# Mutating a helical minibinder against a Shewanella phosphoglycerate mutase

The target is a Shewanella protein annotated as a phosphoglycerate mutase.

Target sequence: MNYRHRLNQWILAMSLLSLSTLCCALPAYSTEHKDAQIKEASSQTELVIFLVRHGEKDTGDNPSLTAEGKQRAEQLAAMLANNQLDGIYSTDYKRTQETAGPSALKQQLEIQSYDPRHLEDFSDALKAKTGRYLVVGHSNTTTALVSLLGGEPQGDIDDSSEFNRLYILNIKHTKHGNEVTSVLLRYGANH

Starting binder: MTLEELEKMFNEVEAFEEEIERIEEQKGKFSPEQIEAIKKILMELRIMLIDLFVMIVEERSKQ

Folding the sequences together gives this model.
Amino acid sequence: MNYRHRLNQWILAMSLLSLSTLCCALPAYSTEHKDAQIKEASSQTELVIFLVRHGEKDTGDNPSLTAEGKQRAEQLAAMLANNQLDGIYSTDYKRTQETAGPSALKQQLEIQSYDPRHLEDFSDALKAKTGRYLVVGHSNTTTALVSLLGGEPQGDIDDSSEFNRLYILNIKHTKHGNEVTSVLLRYGANH
Amino acid sequence: MTLEELEKMFNEVEAFEEEIERIEEQKGKFSPEQIEAIKKILMELRIMLIDLFVMIVEERSKQ
Repeated sequence: MNYRHRLNQWILAMSLLSLSTLCCALPAYSTEHKDAQIKEASSQTELVIFLVRHGEKDTGDNPSLTAEGKQRAEQLAAMLANNQLDGIYSTDYKRTQETAGPSALKQQLEIQSYDPRHLEDFSDALKAKTGRYLVVGHSNTTTALVSLLGGEPQGDIDDSSEFNRLYILNIKHTKHGNEVTSVLLRYGANH
Repeated sequence: MTLEELEKMFNEVEAFEEEIERIEEQKGKFSPEQIEAIKKILMELRIMLIDLFVMIVEERSKQ
């Protein structure tokens, strides 16, 4: 890897960090007439869902997170800190609840349970919403939900080793149906 | 800026943190305070990249 190339990427990242205040101000500056009249209907039609598997866990029945899994949960909460969530969903297991916990605390939200055996009903309920949501599940339920929501799971999660997927779905409610944008990011320790 | 470019930038931040963790294991290159400062900056970059990603995704929905 070229050192000068990586340094330039760092400088760009720092410049973007200093420009983030300007990007946040531009919507307010440019919204004088049209957006006020529409009442921000586009924000009321937007649905953003963040989906993750639970973090690294101990062995046994209904295990808690390891120290590494707890650190992953903290990283998740920090990464989402500027995206005010309207809801947080988790299955009713220690590992998934603990993964959602730091986000719930930081966002001042209660974790709502969902039944991983009724994912089709849950996906229908999610599609009916607007706002931003975090959904914490398991290796199989997370990819199944991504598919049910119209996103791209991009292959199975390796149950034994893979805890680092962050799916981001945008679901736009239109007169002609839902339009879905689907992205997969990787975060934290790579295992 | 495209979603693909944001994904690449996010991946570069993760690769950098992986390298910082290797440096931390090797002792003596940086103080613990310097390591923590670098890790804080990397987290702020991730936060900014997620914010930009959400803004771009929501703006594409308006088009």

The site combines hydrophobic strand residues of the target (Val48, Phe50, Ile168, Val183, Leu185) with a helix bearing Ala78 and Met79. Around them lie the polar Glu46, Asn82, Asn83, Arg132, Asn170 and Arg186. The 63-residue binder meets this surface mainly with its second helix, while Glu7 and Phe10 contribute from the first.

All structures and binding outcomes here are computer predictions, not measurements. Each variant is made from, and compared with, the best design so far, called the incumbent.

## Met1 to Ala, Phe16 to Leu, Glu44 to Lys

The binder's Met1 and Glu44 have no steady target contact, and its Phe16 only grazes target Trp10. The three mutations are predicted to leave it about as able to bind as before, so the starting design remains the incumbent.

None of the new side chains holds a contact. The pose shifts, bringing binder Phe53 against target Leu185 and binder Glu58 near the like-charged target Glu46, changes that may offset each other.

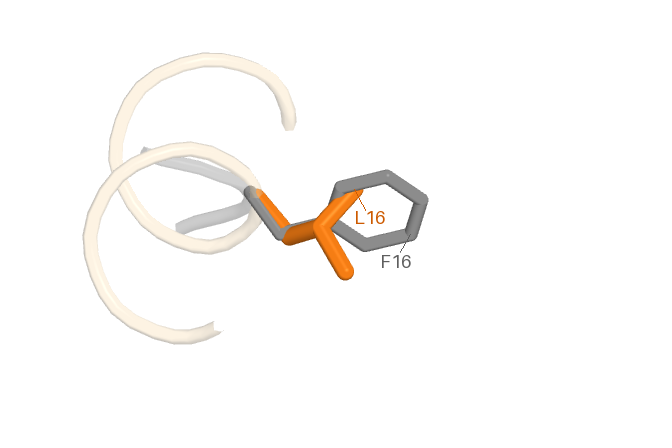
Binder Phe16 to Leu, overlaid on the new pose with no target residue near enough to draw; close-ups show old side chains in gray, new ones in orange and target residues in blue. These views use one predicted model apiece and draw its polar contacts as dashes; the description keeps to bonds found in a majority of the models.

## Ala15 to Gly

Ala15, in the binder's first helix, makes no lasting contact with the target. The predicted effect of glycine on binding is negligible, and the mutation is not kept.

Gly15 also stays clear of the target. Glycine tends to destabilize helices, but no such cost is apparent here.

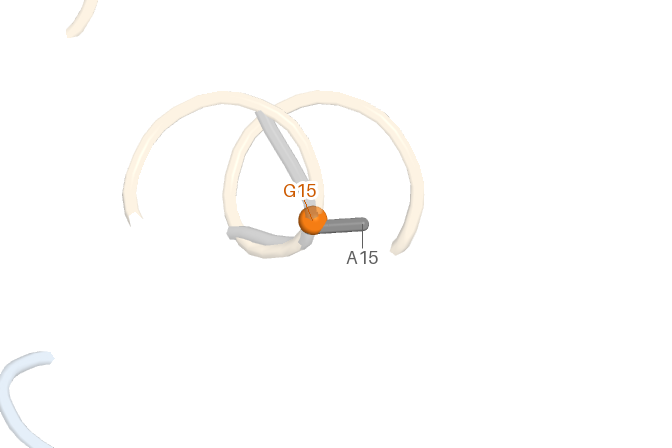
Binder Ala15 to Gly, overlaid on the new pose, with no target residue in range.

## Glu44 to Ser

This mutation removes a negative charge from the binder's second helix, at a position without steady target contact. Modelled binding is essentially unaffected, and the incumbent stands.

Ser44 finds no partner. In a shifted pose, binder Glu12, Phe16 and Ile23 meet target Trp10, Leu7 and Tyr3, respectively, with no evident benefit.

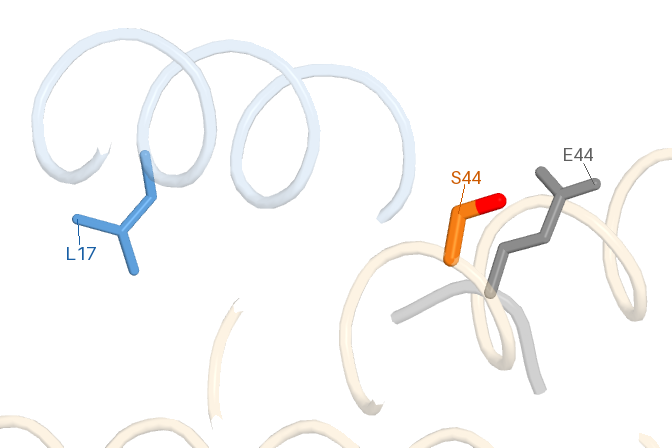
Binder Glu44 to Ser, with target Leu17.

## Ile41 to Met, Glu44 to Leu, Met48 to Ile

None of these second-helix residues touches the target consistently. Given all three mutations, the variant is expected to roughly equal the incumbent, which is retained.

Binder Ile48 now rests on target Leu22, Met41 brushes target Ser15, and Leu44 remains free. Binder Leu45 and Met55 also reach target Ser18 and Tyr29. These contacts near the target's N-terminus seem to add little.

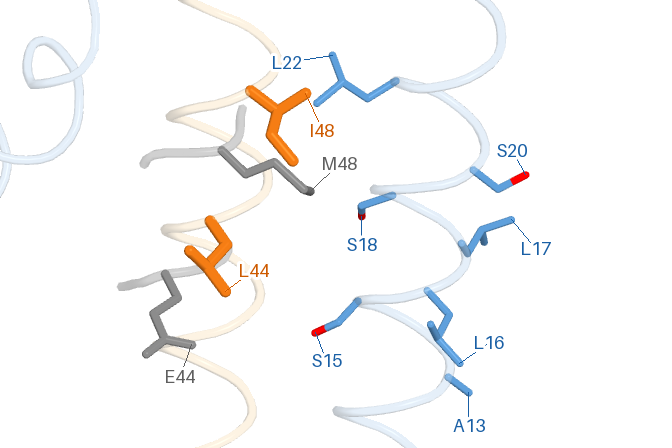
Binder Met48 to Ile and Glu44 to Leu, with target residues including Leu16, Leu17 and Leu22.

## Met48 to Ile

Binder Met48, which lacks a steady contact, is now mutated alone. Predicted binding resembles that of the incumbent, so methionine stays.

The pose shifts, and Ile48 only skims target Leu22. Exchanging one hydrophobic side chain for another apparently matters little at this margin.

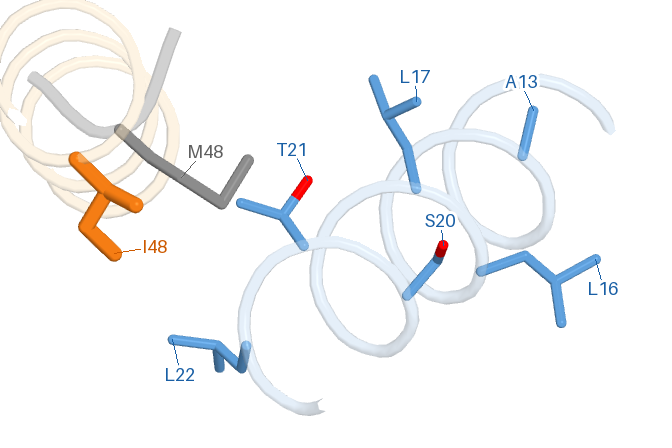
Binder Met48 to Ile, with target residues including Leu17, Thr21 and Leu22.

## Ile50 to Glu, Phe53 to Tyr, Glu58 to Lys

Binder Ile50 lightly touches a mostly hydrophobic pocket formed by target Phe50, Met79, Leu80, Asn83, Leu166, Ile168 and Leu185. Binder Phe53 lies on target Ile168 and Val183, while Glu58 contacts target Val48 and forms a salt bridge with Arg132. The mutations are predicted to leave the binder far less able to bind, and they are discarded.

No reliable pose emerges. Glu50 would bury a charge, Tyr53 would bring a hydroxyl to a nonpolar surface, and Lys58 would face a positive arginine. Each is a plausible cause, but this variant cannot separate them.

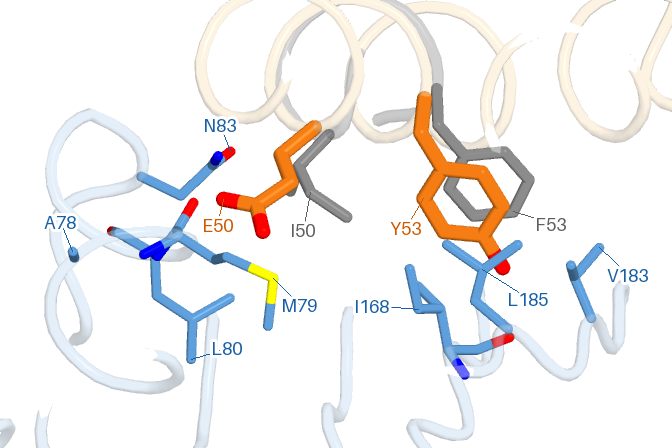
Binder Ile50 to Glu and Phe53 to Tyr, overlaid on the incumbent's pose, with target residues including Met79, Ile168, Val183 and Leu185.

## Glu12 to Leu

Glu12, in the binder's first helix, has no regular partner on the target. Leucine has almost no computed effect on binding and is not adopted.

Although the pose moves, Leu12 forms no steady contact, so its hydrophobic surface presumably goes unused.

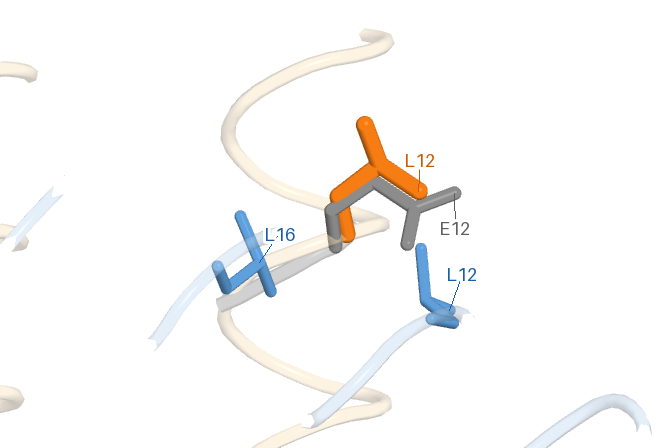
Binder Glu12 to Leu, overlaid on the new pose, with target Leu12 and Leu16.

## Glu12 to Asp, Phe16 to Leu, Leu45 to Val

Each mutation shrinks a binder side chain. Of the original residues, only Phe16 touches the target, lightly, at Trp10. Predicted binding hardly changes, and the incumbent remains.

In a shifted pose, binder Leu16 grazes target Ser15, Val45 grazes target Leu22, and Asp12 is free. Such glancing contacts probably carry little weight.

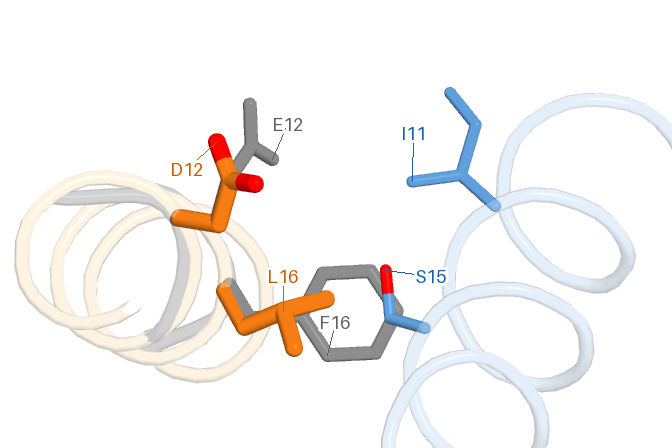
Binder Phe16 to Leu and Glu12 to Asp, overlaid on the new pose, with target Ile11 and Ser15.

## Phe10 to Glu

Binder Phe10 reaches from the first helix to pack against target Leu185. Given glutamate here, the variant is expected to fall short of the incumbent, and it is set aside.

The complex can no longer be modelled with confidence. A carboxylate is costly to strip of water and probably cannot replace an aromatic ring against leucine.

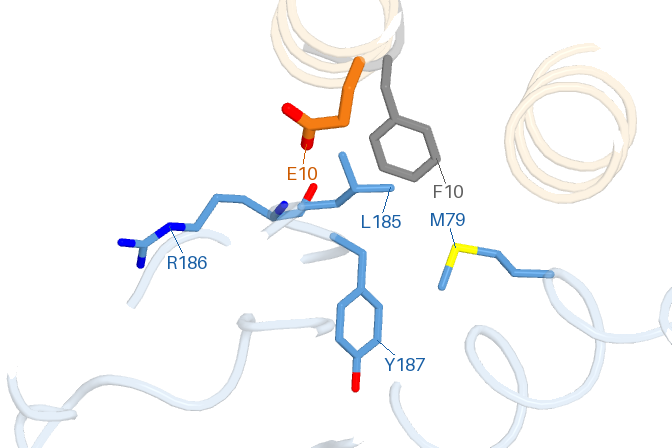
Binder Phe10 to Glu, overlaid on the incumbent's pose, with target Met79, Leu185, Arg186 and Tyr187.

## Ile50 to Phe

This mutation enlarges binder Ile50, which makes light contacts around the pocket lined by target Phe50, Met79 and Leu185. Predicted binding trails that of the incumbent, so isoleucine stays.

The variant has no dependable pose, and its rigid ring may be too bulky. Together with the earlier Glu50 variant, this suggests that the pocket selects for both size and hydrophobicity.

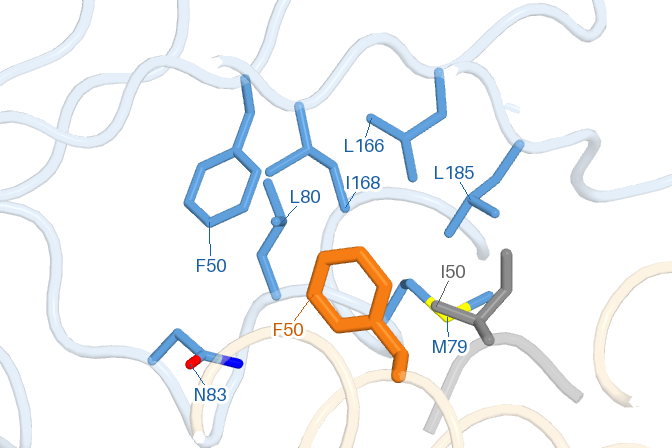
Binder Ile50 to Phe, with target residues including Phe50, Met79, Leu80, Ile168 and Leu185.

## Leu45 to Lys, Asp51 to Asn, Val57 to Lys

Binder Leu45 has no steady contact, Asp51 hydrogen-bonds to target Asn82 and Asn83, and Val57 sits against target Asn170. The variant is predicted to be much less able to bind and is dropped.

Its placement on the target is uncertain. Asn51 might weaken the hydrogen bonds, Lys57 might crowd a snug position, and Lys45 might disturb the binder's own packing. No single mutation can be blamed.

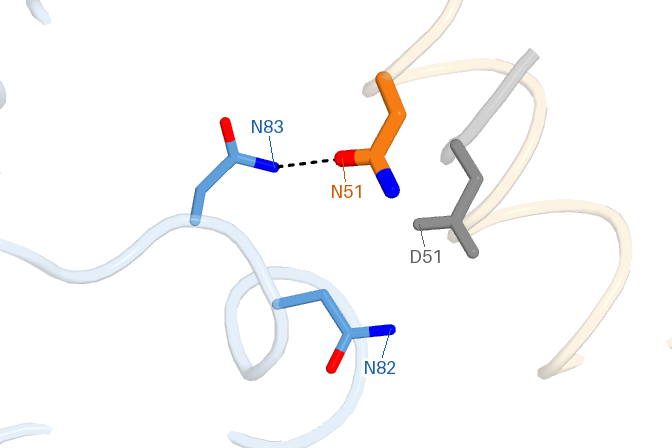
Binder Asp51 to Asn, with target Asn82 and Asn83.

## Ile38 to Met

Ile38, in the binder's second helix, makes no steady target contact. The predicted effect of methionine is strongly favorable, and this variant becomes the incumbent.

Met38 packs against target Leu16. The pose shifts, placing binder Met9 on target Ala25, and binder Phe16 and Ile41 on target Ala13. The longer, flexible side chain may reach a surface that isoleucine cannot. However, earlier contacts in this region brought no predicted gain, so these explain the large effect only in part.

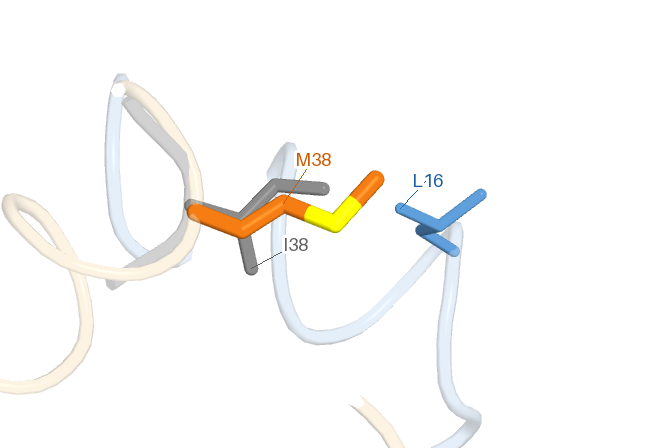
Binder Ile38 to Met, overlaid on the new pose, with target Leu16.

## Arg46 to Gln

In the new incumbent, binder Arg46 lies against target Met79, Leu185 and Arg186, and hydrogen-bonds to the backbone of Arg186. With glutamine, modelled binding improves, and the mutation is carried forward alongside Met38.

Gln46 preserves the backbone hydrogen bond and the packing on Met79 and Leu185. Binder Glu14 gains a salt bridge with target Arg186, and binder Met43 contacts target Met79. Removing a positive charge beside Arg186 likely relieves repulsion and frees that arginine to pair with Glu14.

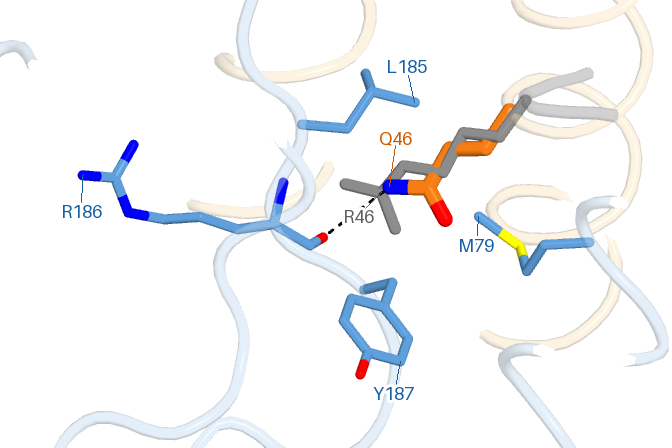
Binder Arg46 to Gln, with target Met79, Leu185, Arg186 and Tyr187.

## Val57 to Pro

Binder Val57, late in the second helix, rests on target Asn170. Given proline, the variant is expected to fall far below the incumbent and is not kept.

Pro57 contacts target Glu46 instead. Binder Phe10 loses target Ile168, and binder Glu58 loses target Ser43 and Glu46. New contacts, including a hydrogen bond from binder Arg60 to target Thr181, evidently fail to compensate. Proline lacks a backbone amide hydrogen and probably distorts the helix. The earlier Lys57 variant is also consistent with this position needing a compact residue that fits a helix.

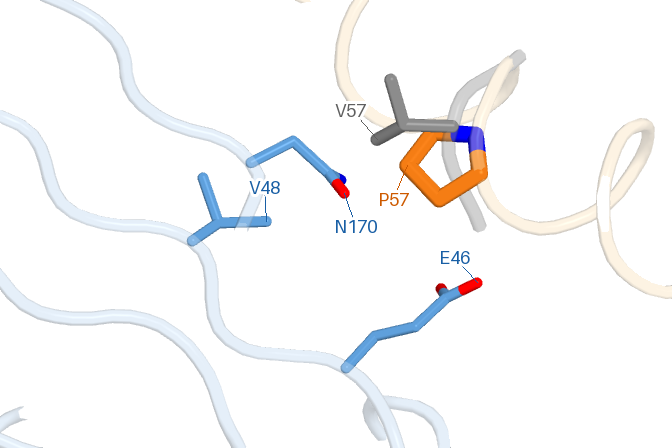
Binder Val57 to Pro, with target Glu46, Val48 and Asn170.

## Met9 to Tyr, Phe16 to Leu, Ile47 to Val

Binder Met9 packs against target Thr21, Leu22 and Ala25, Phe16 against target Ala13 and Leu17, and Ile47 against target Met79. Predicted binding surpasses that of the incumbent, and all three mutations are kept.

Tyr9 and Leu16 have no steady contacts, while Val47 stays on Met79. As the pose shifts, binder Leu3, Glu7 and Phe53 gain target Asn170, Val183 and Val48, respectively. Binder Met43 and Leu52 lose target Met79 and Tyr29, and binder Glu21 loses its hydrogen bond to target Asn190. Better seating on the strands may explain the gain, but no mutation can be credited individually.

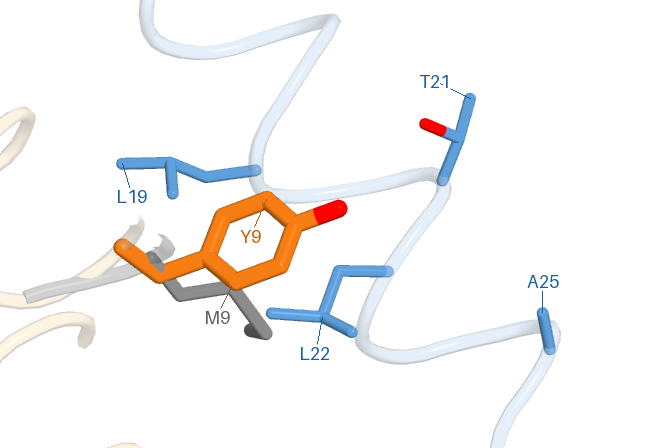
Binder Met9 to Tyr, with target Leu19, Thr21, Leu22 and Ala25.

## What the target wants from a binder

The best design carries Tyr9, Leu16, Met38, Gln46 and Val47. It has a confidently modelled interface and is predicted to bind far better than the starting design.

Final binder: MTLEELEKYFNEVEALEEEIERIEEQKGKFSPEQIEAMKKILMELQVMLIDLFVMIVEERSKQ

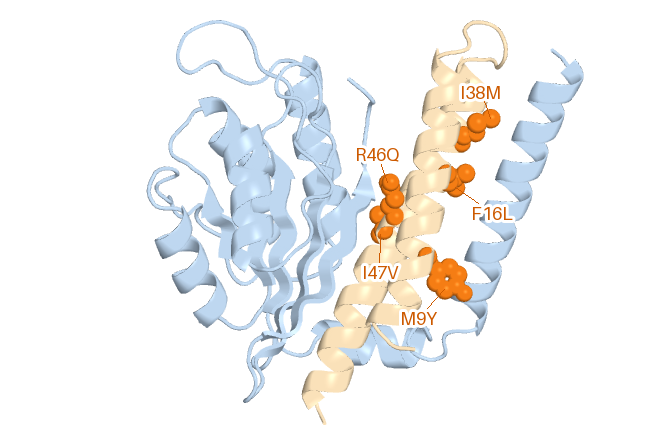
The final complex, with the target in pale blue, the binder in pale orange and side chains that differ from the start as orange spheres.

The predictions favor a hydrophobic center. Binder Phe10 and Phe53 cover target Ile168 and Val183, binder Ile50 fits among target Phe50, Met79 and Leu185, and the compact Val47 and Val57 flank them. Methionine is favored at binder position 38, although it holds no steady contact in the final model.

At the rim, the predictions favor a neutral hydrogen-bonding residue at binder position 46, with Glu14 pairing with target Arg186. The final model also joins binder Asp51 to target Asn82 and Asn83, Glu58 to target Arg132, and Arg60 to target Glu46, though none of these pairings is tested alone.

The predictions disfavor a negative charge at binder position 10, an aromatic ring at 50, arginine at 46 and proline at 57. Burying a charge at 50 or reversing the one at 58 looks risky, on the evidence of combined mutations only. The substitutions tried at binder positions 12, 15, 44 and 48 make little predicted difference.